Q: The target is a TetR C-terminal domain-containing protein from Actinomycetes.

Target sequence: MARPASITVMREASLSASSRYCVVSSTVVPSATSARTGSVESMEVVLTAIKPMGLSDVELISVIVMIDNFVVGAARTEVFQQEALRTTGMTDAEFWQAQLPMLERAMNSGRYPTMAGLEENAFDQDFDHFGFGLRRILDGLADLVEERARG

Starting binder: MASSFSGEDVIVRLVFVAYDRFERRLARYARNGDDEERRAFRSMRKRFRESIKEYLKDFDDDELDEFRDFLKELDDDDDDDDDVFDDLRSLLD

A: All structures and outcomes here are computed predictions, with no binding measured.

Q: If the binder carries R13F/F22A/F48V, what would you anticipate?

A: A predicted decline. The binder's Arg13 hydrogen-bonds to the backbone of target Ala49 and touches Met53; phenylalanine keeps only a nonpolar contact with Ala49. Ala22 scarcely reaches target Val71, which Phe22 covered, while Val48 still meets Phe130. Any of these mutations could contribute.

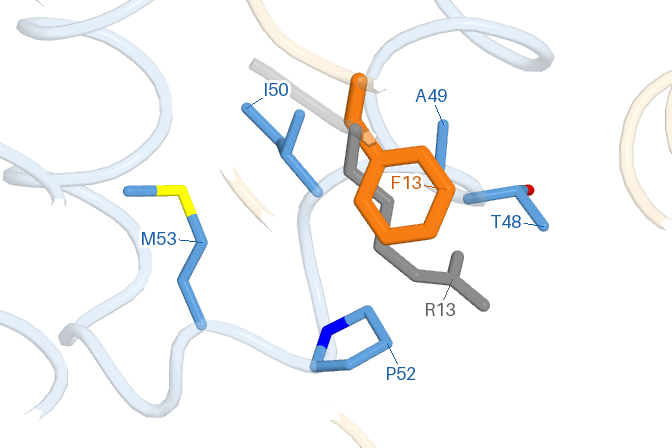
R13F near target Ala49 and Met53, with the old side chain gray, the new one orange and target residues blue. Here and below, any dashes link polar atoms that lie close in one sampled model; the description keeps to bonds found in a majority of the models.

Q: If we swap in E37L/F48A/S51W, does the binder hold on any differently?

A: Yes, its predicted hold weakens. Trp51 trades serine's hydrogen bond with target Asp128 for one to the Gly131 backbone and spreads over Leu134, Arg135 and Leu138. Leu37 meets target Val79, but the binder's Glu54 loses its backbone bond to Arg135. The new contacts may not repay that disturbance and the ring removed by F48A.

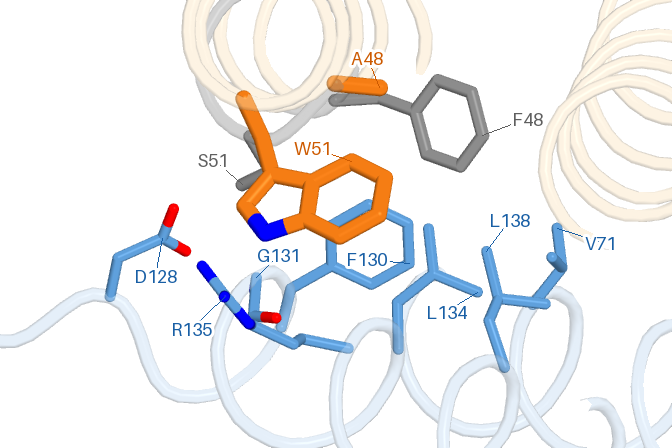
S51W and F48A beside target Asp128, Phe130 and Leu134.

Q: Does V17P/F70E/F85M represent an improvement?

A: No, a large predicted regression, with no reliable placement on the target. Binder Val17 lay against target Val46 and Ile67, and Phe70 against Ala49. Proline probably disrupts the first helix, and glutamate suits a nonpolar patch poorly, but neither is tested alone.

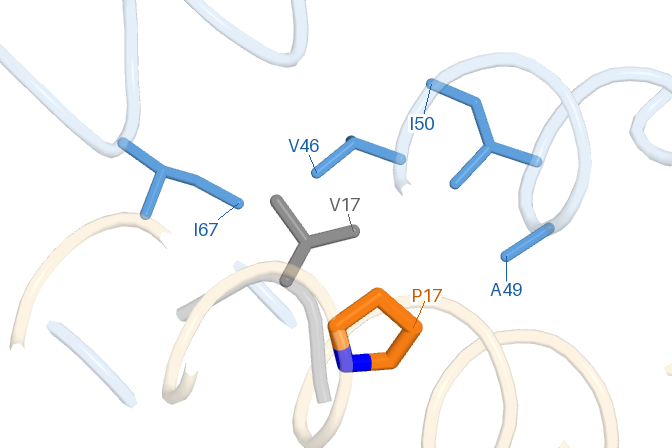
V17P near target Val46, Ala49, Ile50 and Ile67.

Q: Is D20F an upgrade or a downgrade?

A: A predicted upgrade, and it becomes the baseline. The binder's Asp20 hydrogen-bonded to target Ser42 and touched Val46. Phenylalanine gives up that bond but covers Ser42, Val45 and Val46. This largely nonpolar helix face seems to prefer a ring to a charge.

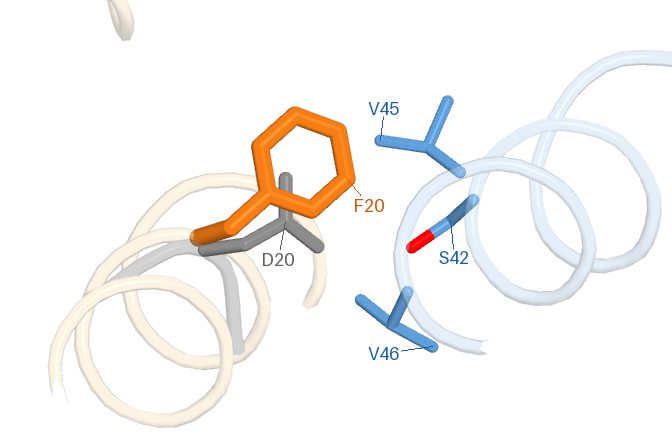
D20F beside target Ser42, Val45 and Val46.

Q: Were the binder to carry A18L/Y29F/M44I, how would it fare?

A: Likely worse than the baseline. Leu18 reaches target Ile67 and Leu134 better than alanine did, and position 29 makes no lasting contact either way. However, the binder's Met44 spanned target Ala74, Ala75, Glu78 and Phe130, whereas isoleucine keeps only Ala74. The shorter, branched side chain may be the cost.

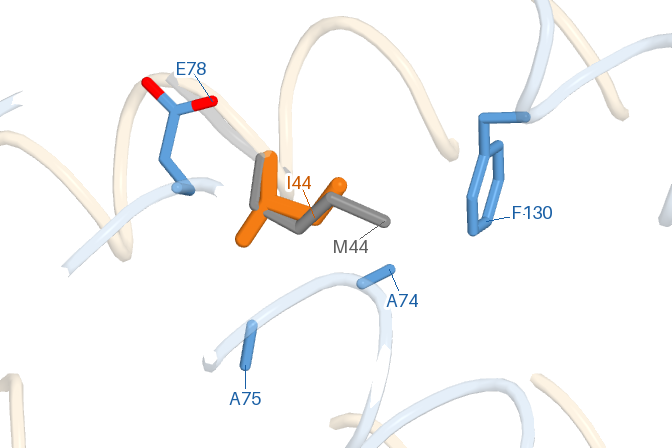
M44I near target Ala74, Ala75, Glu78 and Phe130.

Q: Is R25H/R28D/F48A harmful or helpful to the complex?

A: Harmful, the predictions say. His25 replaces a salt bridge to target Asp68 with a hydrogen bond, and position 28 has no stable contact. The binder's Phe48 touches target Val71, Phe130 and Leu134 in the baseline, but alanine retains only Phe130, plausibly leaving a hydrophobic gap.

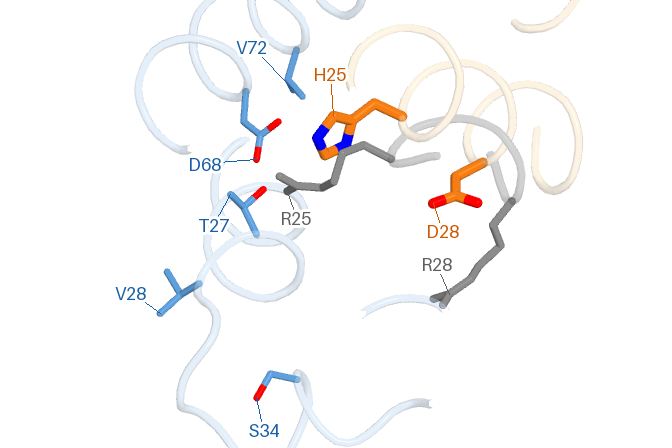
R25H and R28D near target Thr27, Asp68 and Val72.

Q: What would you anticipate from M1N/F20Y/E36S?

A: A predicted improvement, so all three carry forward. Tyr20 covers the same target residues as phenylalanine, and position 1 has no persistent contact. Ser36 gives up glutamate's salt bridge with target Arg86, instead touching Gln82 and hydrogen-bonding to Glu83. Removing a negative charge near Glu83 may help, though the credit cannot be divided.

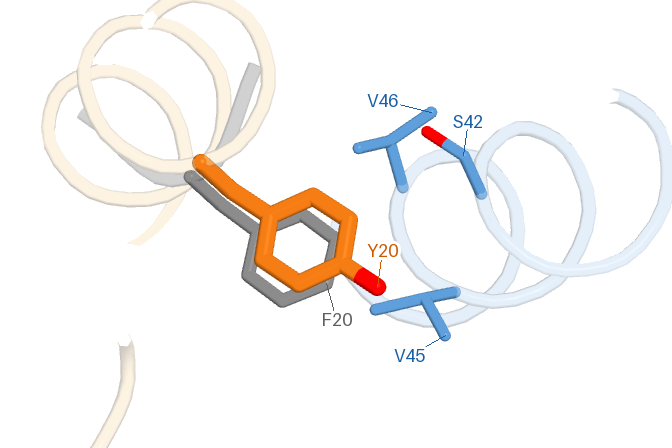
F20Y beside target Ser42, Val45 and Val46.

Q: With V17K/E37L/D81E, does the binder's hold change?

A: Yes, it is predicted to weaken sharply, leaving no trustworthy binding arrangement. Binder Glu37 touched target Arg20, and Asp81 only grazed Val45. The likeliest problem is lysine bringing a charge to Val17's place against target Val46 and Ile67, though the other mutations may contribute.

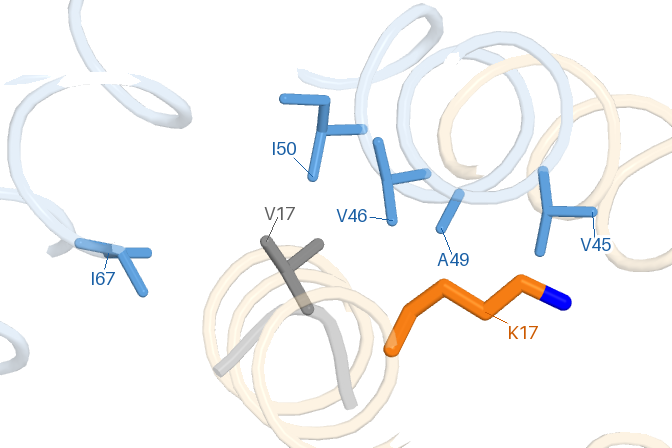
V17K laid onto the earlier design's pose, near target Val46 and Ile67.

Q: Is S51A an improvement?

A: No, predicted binding is neither better nor worse, so the baseline stays. Alanine keeps the contact with target Phe130 and drops the hydrogen bond to Asp128, suggesting that bond adds little.

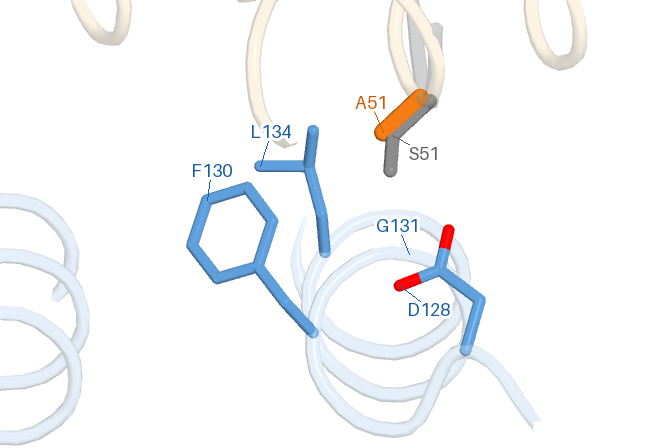
S51A near target Asp128 and Phe130.

Q: Would F41W be an upgrade or a downgrade?

A: Neither; it is a sideways move in the predictions and is not kept. Neither ring at binder position 41 engages the target consistently, so the extra bulk apparently offers nothing.

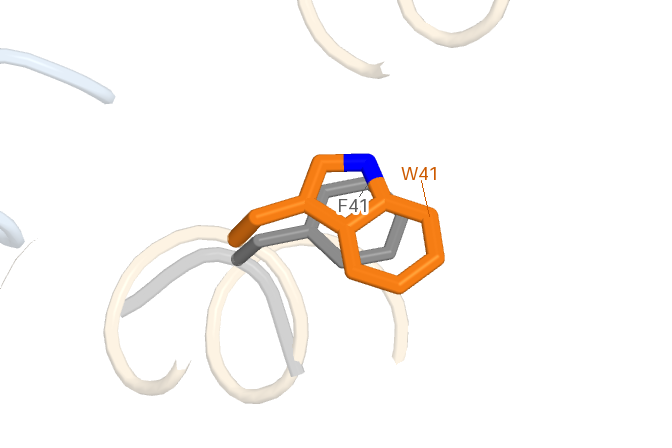
F41W, with no target residue close enough to be drawn.

Q: How would F16E/F22A/D78E fare against the baseline?

A: Likely far worse. The binder's Phe16 rests against target Val45 and Ala49, and glutamate loses both. Ala22 still touches target Val71 with much less side chain, while Glu78 makes no lasting target contact. Removing two aromatic rings from the first helix probably strips away important hydrophobic cover.

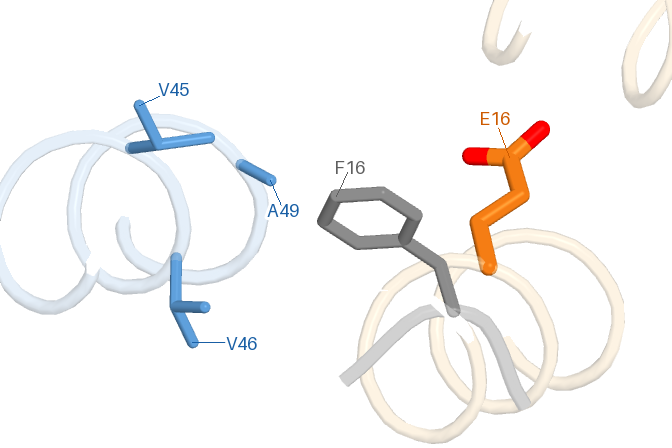
F16E near target Val45, Val46 and Ala49.

Q: Does F16I/M44V/F48R harm or help?

A: It is predicted to be very harmful, and the binder shifts position. Ile16 loses target Val45 and Ala49, so being hydrophobic may not suffice there. Val44 loses methionine's nonpolar contacts and only brushes target Glu78. Arg48 forms a salt bridge with target Asp128 but leaves Val71 and Leu134. The new charge pair apparently cannot offset so much lost packing.

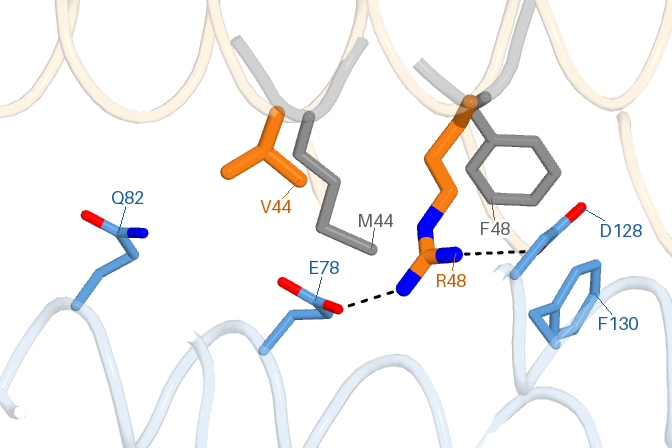
F48R and M44V, with the old binder laid onto the new pose, near target Glu78, Asp128 and Phe130.

Q: What would you expect from L26W?

A: Essentially no predicted change, and leucine stays. The binder's Leu26 touches target Val71, Val72 and Ala75; tryptophan keeps Val72 and reaches Val24 instead of the others. It seems to relocate contact without improving the fit.

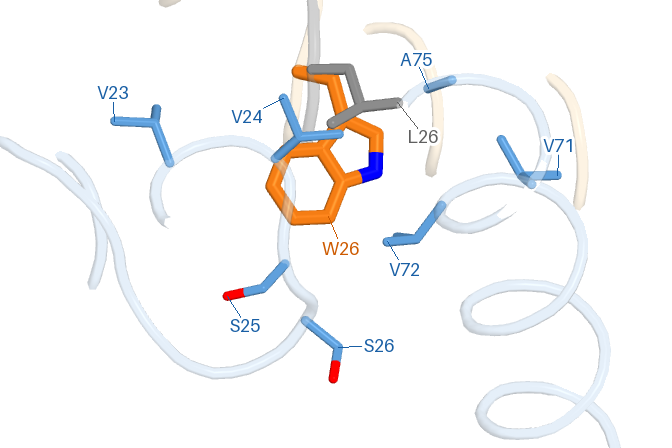
L26W near target Val24, Val71, Val72 and Ala75.

Q: If we swap in R25H alone, does the binder hold on differently?

A: Not really; the predicted hold is the same, and arginine stays. Histidine hydrogen-bonds to target Asp68 and touches Val72, apparently an adequate substitute for the salt bridge. That points toward F48A or R28D as the cause of the earlier decline, although the baseline has since changed.

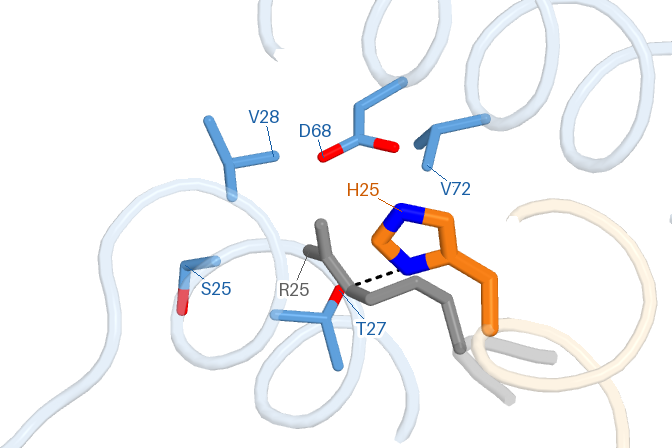
R25H beside target Asp68 and Val72.

Q: Does R39E improve binding?

A: No, it is predicted to be neither better nor worse, and is not adopted. Both side chains touch target Gln82. That partner is uncharged, which may explain why reversing the binder's charge matters little.

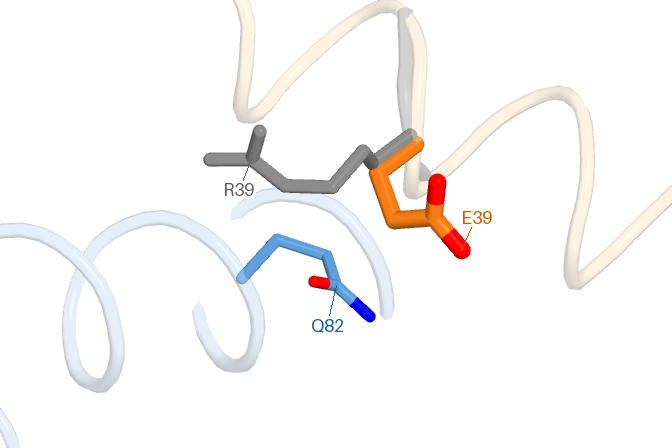
R39E beside target Gln82.

Q: Is D35E/Y55I/D78F an upgrade or a downgrade?

A: A predicted upgrade, and the new baseline. The binder's Asp78 sat near target Glu41, a like charge; Phe78 instead lies against Glu44, Val45 and Thr48. Ile55 gives up tyrosine's contacts with target Arg135, Leu138 and Asp139, including a hydrogen bond, and meets Leu134, while the binder's Ile11 and Leu14 now reach Leu138. Position 35 makes no stable contact. Less repulsion and better nonpolar packing could both contribute, but no candidate separates them.

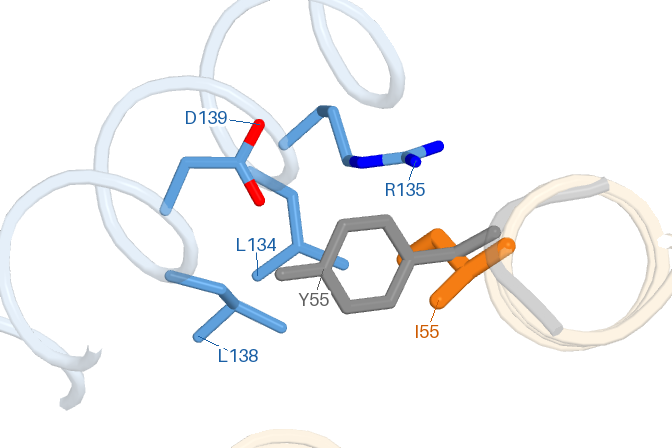
Y55I near target Leu134, Arg135, Leu138 and Asp139.

Q: Which design is best overall?

A: That one, carrying M1N/D20Y/D35E/E36S/Y55I/D78F relative to the start. It is predicted to bind far better than the starting design, with a confidently modelled interface.

Final sequence: NASSFSGEDVIVRLVFVAYYRFERRLARYARNGDESERRAFRSMRKRFRESIKEILKDFDDDELDEFRDFLKELDDDFDDDDDVFDDLRSLLD

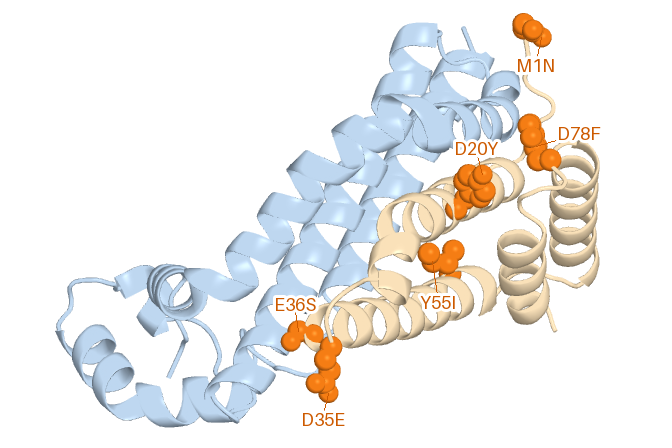
The final complex, with the target pale blue, the binder pale orange and side chains that differ from the start as orange spheres.

Q: What does this target want from a binder?

A: The predictions favor broad hydrophobic coverage of its helices. Around target Val45, Val46, Thr48 and Ala49, that means aromatic binder residues at 16, 20 and 78, with a small nonpolar valine at 17. The ring at 20 has the clearest support, since D20F helps by itself. Around target Val71, Ala74, Phe130 and Leu134, the favored set is Phe22, a long, flexible Met44, Phe48 and Ile55, with binder Ile11 and Leu14 covering target Leu138.

Polar contacts accompany this core: binder Arg13 with the backbone of target Ala49, Arg21 and Arg25 with Asp68, Arg47 with Glu78, and Ser36 with Glu83. Binder positions 25, 26, 39, 41 and 51 each tolerate a single substitution without predicted gain.

The predictions argue against proline or charge at 17, smaller or charged side chains at 16 and 48, shrinking 22 or 44, and acidic residues beside the target's own acids. Those warnings come from combined mutations, so they are less certain for any one position.